A nanobody against Arabidopsis CPL3, edit by edit

The surface that this nanobody covered was a patchwork of loops, short helical stretches and strands, where exposed hydrophobic side chains lay among charged groups and open backbone. It belonged to RNA polymerase II C-terminal domain phosphatase-like 3 (CPL3) of Arabidopsis thaliana.

Target sequence: FASQKLSLVLDIDHTLLNSAKFNEVESRHEEILRKKEEQDREKPYRHLFRFLHMGMWTKLRPGIWNFLEKASKLYELHLYTMGNKLYATEMAKLLDPKGVLFNGRVISKGDDGDPLDGDERVPKSKDLEGVMGMESSVVIIDDSVRVWPQHKMNLIAVERYLYFPCSRRQFGLLGPSLLEL

Starting nanobody (VHH): EVQLVESGGGLVQPGGSLTLSCAASGFTFSDYWLAWYRQAPGKKRELVAGIYSGGSTVYMDSVKGRFTISRDNAKNSVYLQMNSLRAEDTAVYYCARVEYSYGEGFTDYWGQGTLVTVSS

Here is the predicted structure of the unmutated complex.
């Protein structure tokens, strides 16, 4: 009878990691980031990445590697982003370099739009369509409550992970970011 | 005022080649990721190929080795070279811009599409 796992649906941005484009990072902070990235390379599991091919920095939330390892034993893991397939694919590769956690269970909403209707070019919400399994057996971890209008009983809302100063400004927050501390 | 204008579609025999072009305007082209999508009749739109701002490329499995995406930032243009075309490649092909804002990369603008028909 122990043949079926619950599904765990994980948001990416501000839930598992925080990213910033190169042109959104001030020179003084880039110098700090480069030093931190060099130190981070010496650790068994990295948390700070400089992606030249995508033009961005990505910082993983502390504890993510242990969390993903343990969660994968208890849940069937899904990634679910409002981003498109290009972004989702790169983040899935980052989070699952051996390809053993998600097994193609990556949902991207940012490709959904009307090519002929600029006003409806992106979706505004997520739903459990495309997540395999019974809806009552799905757990959702996301920093944004507003994108889940229909599945609030399934949602565990987490505090936004905002490492970069530009990310704090995007959400209208004052004071130093985690990078600046 | 963002515009993406595709060209180069047409009728081609199986095994043939086409080059699709997309001229972009109204934004700082070099800052964005670009993609080609396609939609066959009665099917969902699907990503075909993508190219990041840094020039690295991604392809769907069925076109890998046959299609090549490239960009020319000086001409604000993105291209899709399609070789060894098959009947299942018949679709409307769309050029698309990918916006990235603080951890969300999503496709926010699309071209009008150009029809590619592969038929003997």
């Amino acid at each position: 009878f122990a043949s079926q796992k619950l599904s765990l649906v994980l948001d990416i941005d501000h839930t598992l990691l925080n990213s910033a484009k190169f042109n959104e990072v001030e020179s003084r902070h880039e110098e700090i980031l480069r030093k931190k990235e060099e130190q981070d390379r010496e650790k068994p599991y990295r948390h700070l990445f400089r992606f030249l091919h995508m033009g961005m920095w990505t910082k993983l939330r502390p504890g993510i590697w242990n969390f993903l390892e343990k969660a994968s034993k208890l849940y069937e893991l899904h990634l679910y982003t409002m981003g498109n397939k290009l972004y989702a694919t790169e983040m899935a590769k980052l989070l699952d370099p051996k390809g053993v956690l998600f097994n193609g269970r990556v949902i991207s909403k940012g490709d959904d739009g009307d090519p002929l209707d600029g006003d409806e070019r992106v979706p505004k919400s997520k739903d459990l369509e495309g997540v395999m399994g019974m809806e009552s057996s799905v757990v959702i971890i996301d920093d944004s409550v507003r994108v889940w209008p229909q599945h609030k009983m399934n949602l565990i809302a987490v505090e936004r992970y905002l490492y970069f100063p530009c990310s704090r400004r995007q959400f209208g927050l004052l004071g130093p970011s985690l990078l600046e501390l | 005022e963002v515009q993406l204008v595709e060209s180069g579609g047409g009728l081609v025999q199986p095994g043939g080649s086409l080059t699709l072009s997309c001229a972009a305007s109204g934004f700082t082209f070099s800052d964005y990721w670009l993609a080609w999508y396609r939609q066959a009749p009665g099917k969902k739109r699907e990503l075909v190929a993508g190219i990041y701002s840094g020039g690295s490329t991604v392809y769907m499995d069925s076109v890998k080795g046959r299609f090549t995406i490239s960009r020319d930032n000086a001409k604000n243009s993105v291209y899709l070279q399609m070789n060894s075309l098959r009947a299942e490649d018949t679709a409307v092909y769309y050029c698309a811009r990918v916006e990235y804002s603080y951890g969300e990369g999503f496709t926010d603008y699309w071209g009008q599409g150009t029809l590619v028909t592969v038929s003997s």

All structures and binding effects here were model predictions, and experiments might show otherwise. Numbering runs sequentially along each chain, without an antibody scheme.

Of the binder's three recognition loops, CDR1 and CDR2 initially lay against target H53, M54 and L86, while CDR3 stretched across target K21, N84 and Y87. The framework met the target loop from D111 to P115. Each step applied one or more edits to the parent sequence, meaning the best design so far.

Step 1. Y52L, E99Y and Y102F versus the parent sequence: the predicted advantage went to the parent. In CDR2, Y52 had rested against target H53, M54 and L86 and hydrogen-bonded to E90. In CDR3, E99 had grazed target K21, and Y102 had leaned on target E24, C166 and Q170. The variant could not be placed reliably, so its contacts were unknown. Leucine lacks tyrosine's ring and hydroxyl, a plausible cost at position 52, but no edit was isolated.

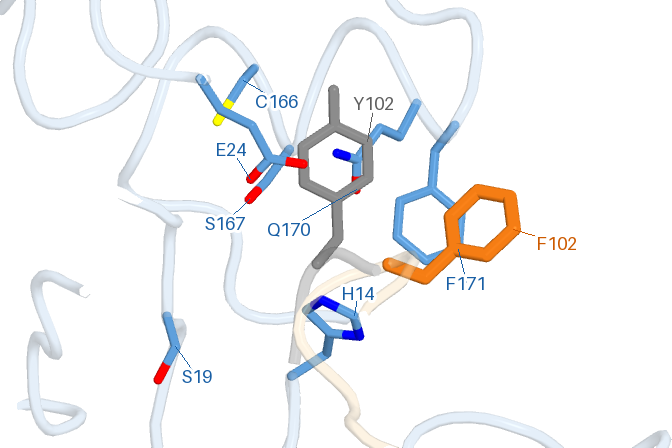
Y102F near target H14, E24, C166 and Q170, with the old side chain gray, the new one orange and target residues blue. These views use one predicted model apiece and draw its polar contacts as dashes; a bond that most other predictions lack is treated as absent in the text.

Step 2. S56A, E99Q and Y109S were predicted to be a wash, and the parent stayed. Alanine at CDR2 position 56 touched target H53 as serine had, suggesting that the hydroxyl was dispensable. In CDR3, Q99 lost a faint contact with target K21, while position 109 remained barely within reach of target R121.

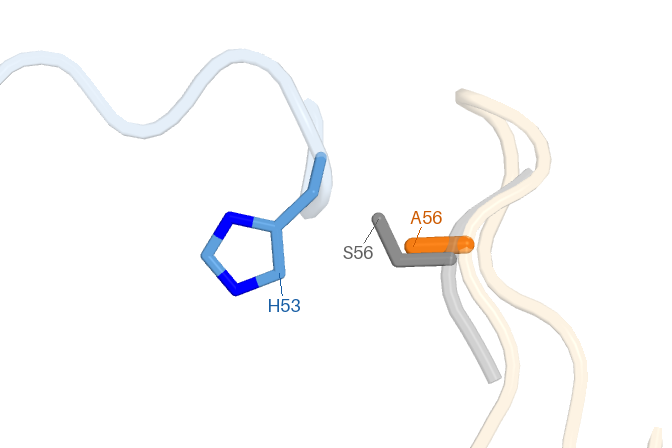
S56A beside target H53.

Step 3. With V98I, Y100S and G105S, all in CDR3, the predicted strength of binding grew, and the variant became the parent sequence. The longer I98 reached target L86 as well as N84. Binder S105 kept the backbone hydrogen bond to target N84 and added contact with Y87. Binder Y100 had touched target S19, K21, M56 and Y87, whereas serine touched only K21. The large ring was apparently unnecessary, although the gain could not be assigned to one edit.

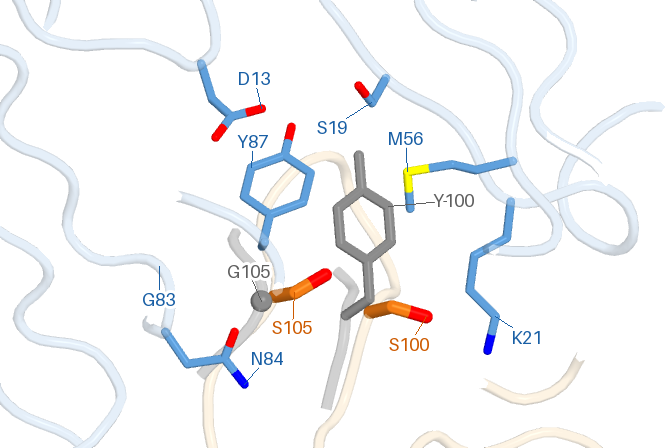
Y100S and G105S among target S19, K21, M56, N84 and Y87.

Step 4. Relative to the parent sequence, D31L, W33F, S53H, Y102H and G103H were predicted to be severely detrimental to binding and were dropped. Binder D31 and S53 had been peripheral, but W33 in CDR1 had nestled among target M54, M56, L86 and Y87, hydrogen-bonding to the M54 backbone. The binder's backbone had bonded to target E24 at Y102, and to target S19 and Y87 at G103. No trustworthy arrangement emerged for the variant. Losing tryptophan's ring NH or crowding the glycine site could each have contributed.

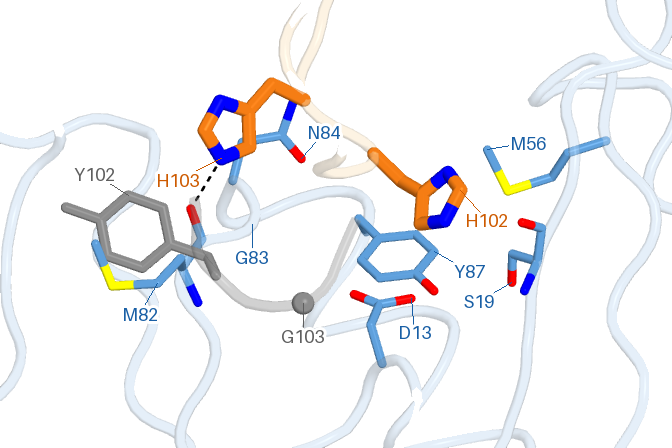
Y102H and G103H near target D13, S19, M82 and Y87, with the old binder laid onto the new pose.

Step 5. Placed in the parent sequence, V58Y, I98V, Y102W, S105G and F106Y seemed highly favorable to modelled binding, and all were carried forward. In CDR2, Y58 extended valine's contact with target L86 to T89, so the ring may have covered that helix better. Binder W102 kept tyrosine's contacts with target E24 and Q170. The rest shed contacts: V98 loosened against target N84 and L86, G105 left target Y87, and Y106 held target V122 but lost G110. These contacts did not readily explain so large a gain.

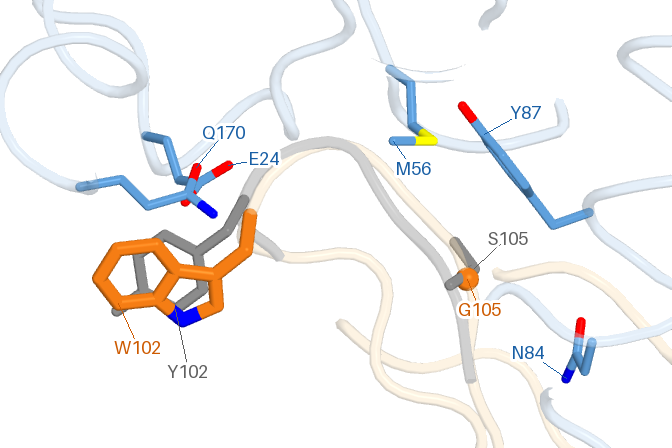
Y102W and S105G with target E24, N84, Y87 and Q170.

Step 6. For M60D, S100T, W102Y and Y109V, the computed verdict was an improved binder, which became the parent sequence. Framework M60 had made no lasting contact, whereas aspartate just reached target K85, perhaps with some charge attraction. Binder T100 stayed on target M56, offering that hydrophobic side chain an extra methyl group. Position 102 kept its partners, V109 gave up target R121, and binder D31 gained a hydrogen bond to target N23. The credit belonged to the set as a whole.

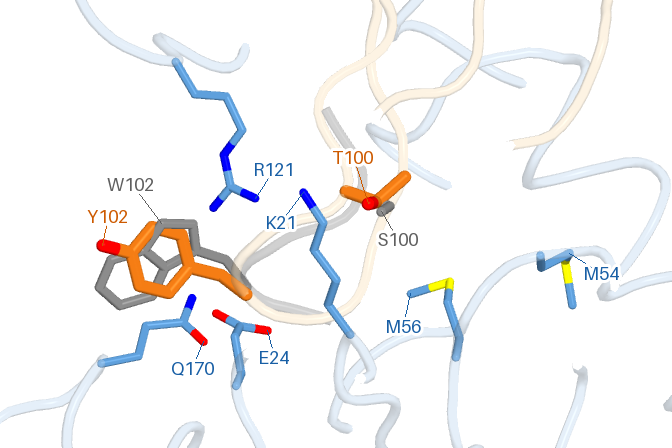
W102Y and S100T with target K21, E24, M56 and Q170.

Step 7. S53Q versus the parent sequence was a predicted tie, so serine stayed. This CDR2 serine had hydrogen-bonded to the backbone of target M54. Glutamine instead lay against that methionine and made a backbone-to-backbone bond with target H53. Binder Y52 lost its own contact with target M54, suggesting an even exchange.

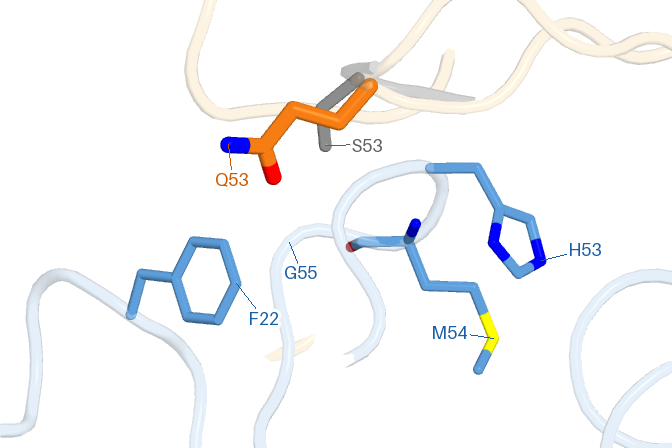
S53Q beside target H53, M54 and G55.

Step 8. V109Y was likely a wash for predicted binding and was not kept. Valine had no stable partner, while tyrosine lay against target R121, as aromatic rings often do with arginine. However, binder T107 lost its backbone bond to target G110, and binder E104 came near the like-charged target D11. These costs may have offset the ring contact and a new salt bridge from binder K44 to target D112.

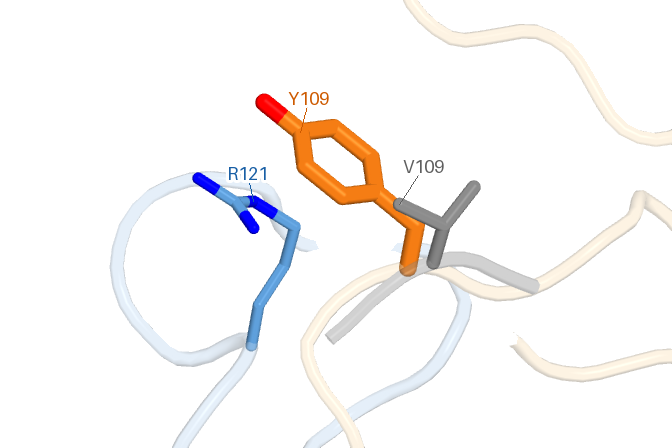
V109Y beside target R121.

Step 9. For the S101P variant, the computed strength of binding persisted, and the parent sequence was retained. Both residues at this CDR3 position only brushed target K21 and E24. The loop apparently accommodated proline's rigid backbone, with contacts gained along CDR3 and hydrogen bonds lost at binder D31 and S53.

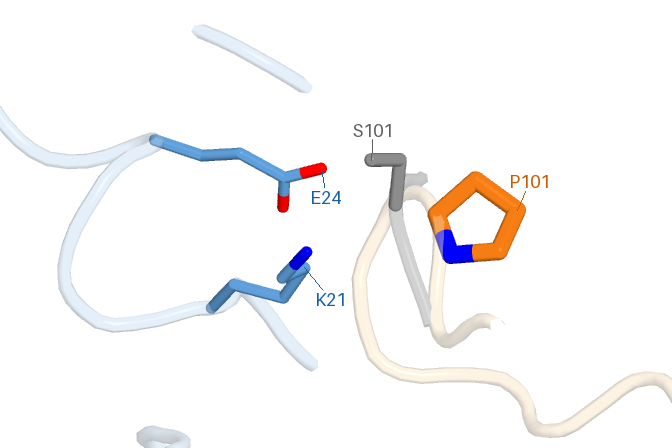
S101P near target K21 and E24.

Step 10. S101P with G103S was predicted to be strongly detrimental to binding relative to the parent sequence, and was discarded. Proline now sat on target S19 and Y87, away from its usual neighbors. Binder G103 had bonded through its backbone to target Y87, but serine found no steady partner, and the salt bridge from binder E99 to target K21 disappeared. Since S101P alone was tolerated, G103S was implicated, at least alongside proline. The loop probably needed glycine's small size or backbone freedom.

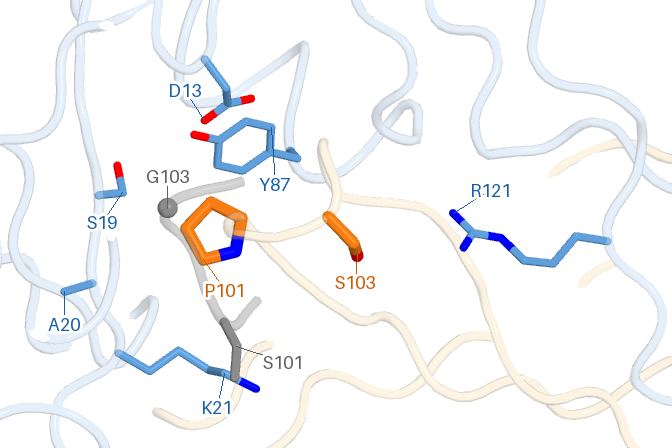
G103S and S101P near target S19, K21 and Y87, with the old binder laid onto the new pose.

Step 11. V98T and V109Y seemed slightly favorable to predicted binding, and both entered the parent sequence. Valine had simply rested against target N84, whereas the similarly shaped threonine hydrogen-bonded to it. Binder Y109 regained target R121, and binder E104 bonded to target T81 and the M82 backbone. Because V109Y alone had tied in step 8, the small gain probably depended on T98 giving a polar neighbor a polar partner.

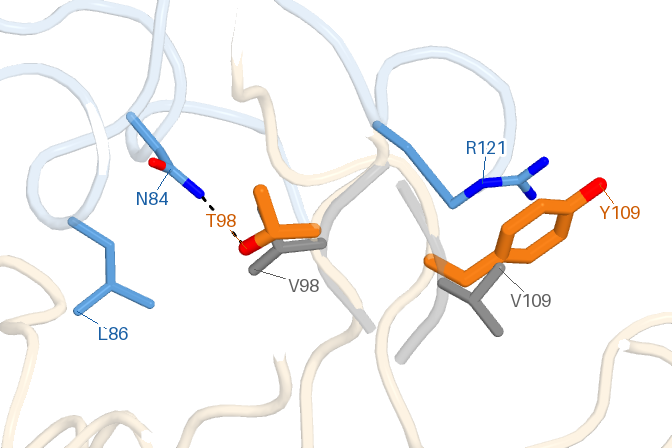
V98T and V109Y with target N84, L86 and R121.

Step 12. For T98V, E99Y and Y109S, the computed verdict was a greatly impaired binder, so the parent sequence stood. The edits respectively removed the hydrogen bond to target N84, the salt bridge to target K21 and the ring contact with target R121. Binder E104 also lost its bonds to target T81 and M82. E99Y had now appeared in two setbacks, though never alone. Glutamine there had been tolerated with Y109S in step 2, before the salt bridge formed, so either lost charge or added bulk might have mattered.

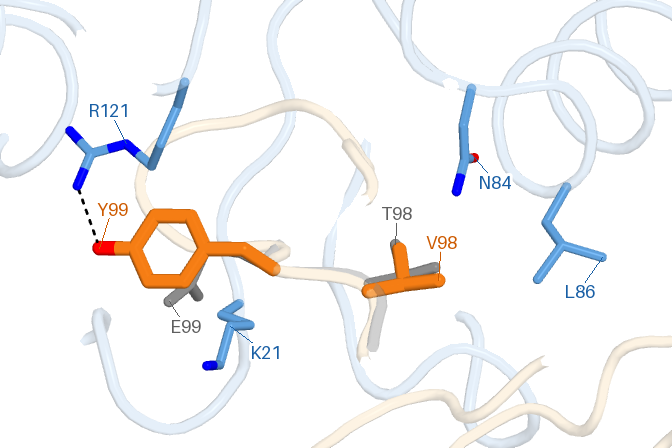
T98V and E99Y with target K21, N84 and L86.

Step 13. Y58D and Y102T versus the parent sequence: the predicted advantage lay with the parent, which was kept. Aspartate scarcely reached target L86 and T89, which binder Y58 had covered, and a charge is a poor match for leucine. Binder T102 lost the backbone bond to target E24 and only skimmed Q170. Either site, or both, may have missed its aromatic ring.

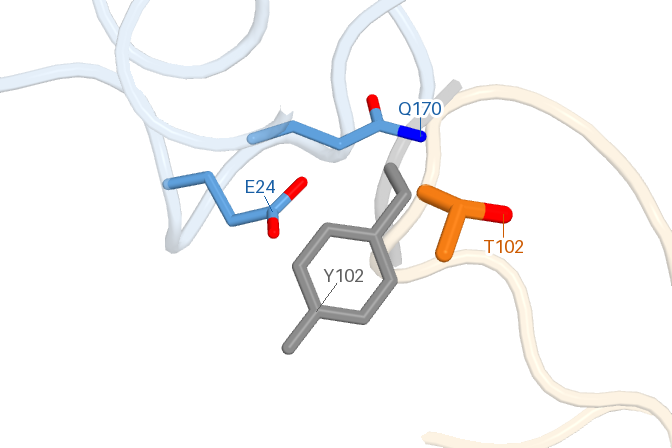
Y102T near target E24 and Q170.

Step 14. Y58W was a wash in the predictions, and tyrosine stayed. Tryptophan kept the contact with target L86 while exchanging T89 for K85. Either ring apparently covered this part of the helix adequately.

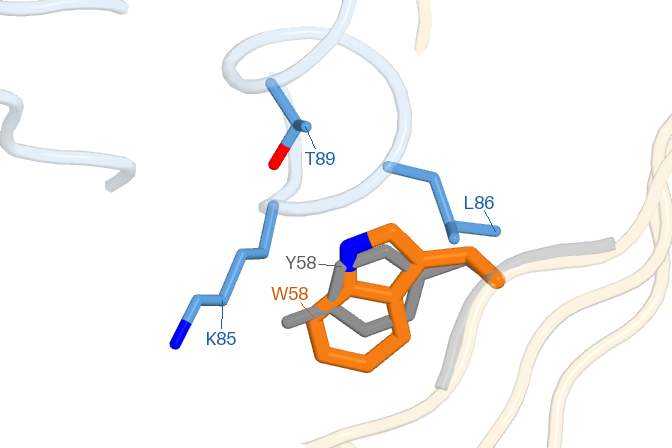
Y58W beside target K85, L86 and T89.

Step 15. With D31E, Y58W and Y109V, the expected strength of binding shrank slightly, and the edits were dropped. In CDR1, E31 kept the hydrogen bond to target N23 but lost the backbone bond to K21. Binder W58 behaved as in step 14, and V109 let go of target R121. Exchanging these same residues at 58 or 109 had been neutral singly, which pointed tentatively to D31E or to the combination.

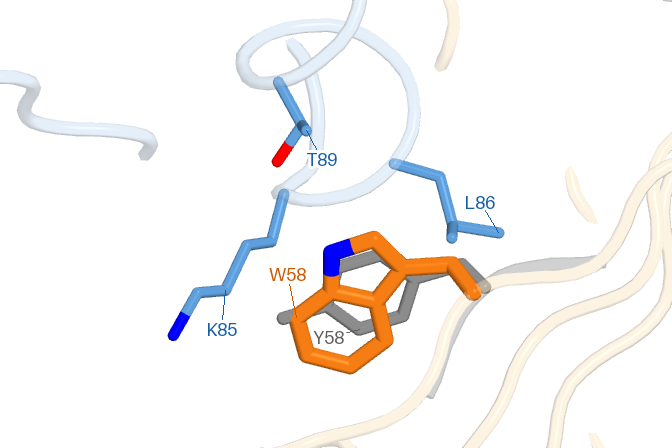
Y58W with target K85, L86 and T89.

Step 16. Relative to the parent sequence, S53F was predicted to be neutral for binding and was not adopted. Phenylalanine traded serine's bond to the target M54 backbone for a backbone bond to target H53, and spread over H53, M54 and G55. Meanwhile, binder W33 and Y52 lost contacts with target M54, so the new ring may have gained at its neighbors' expense.

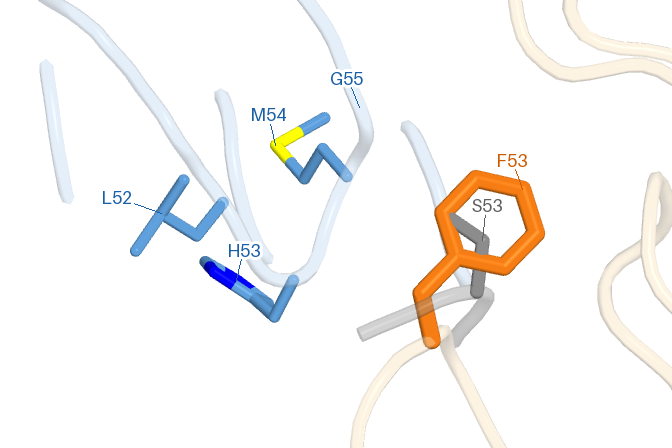
S53F beside target L52, H53, M54 and G55.

The best design overall came from step 11 and differed from the start by V58Y, M60D, V98T, Y100T and F106Y. It was predicted to bind far better than the starting nanobody, with a confidently modelled interface.

Final sequence: EVQLVESGGGLVQPGGSLTLSCAASGFTFSDYWLAWYRQAPGKKRELVAGIYSGGSTYYDDSVKGRFTISRDNAKNSVYLQMNSLRAEDTAVYYCARTETSYGEGYTDYWGQGTLVTVSS

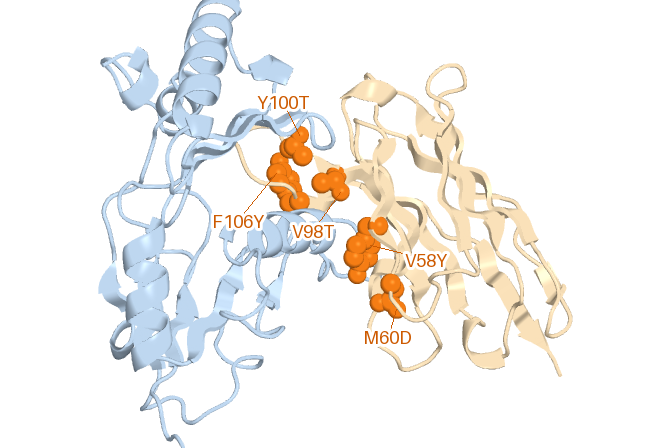
The whole final complex, with the target pale blue, the binder pale orange and side chains that differ from the start as orange spheres.

On this target, the predictions favored aromatic cover for the patch around target M54, M56 and L86, supplied by binder W33, Y52 and a tyrosine or tryptophan at 58. In CDR3, they favored threonine at 98 beside target N84, a small serine or threonine at 100 against target M56, tyrosine or tryptophan at 102 against target Q170, and glycine at 103 beside target Y87. Binder D31, E99 and E104 added polar links to target N23, K21 and T81, respectively. Framework Y37 and R45 held the target loop around D111, although neither was tested.

The predictions argued against a side chain at binder position 103, against tyrosine at 99, and against shrinking or removing the rings at 33 and 52 or giving up those at 58 and 102. Most of these preferences came from grouped edits and remained inferences. Extra contact from larger residues at binder positions 53 or 109 brought no predicted gain by itself.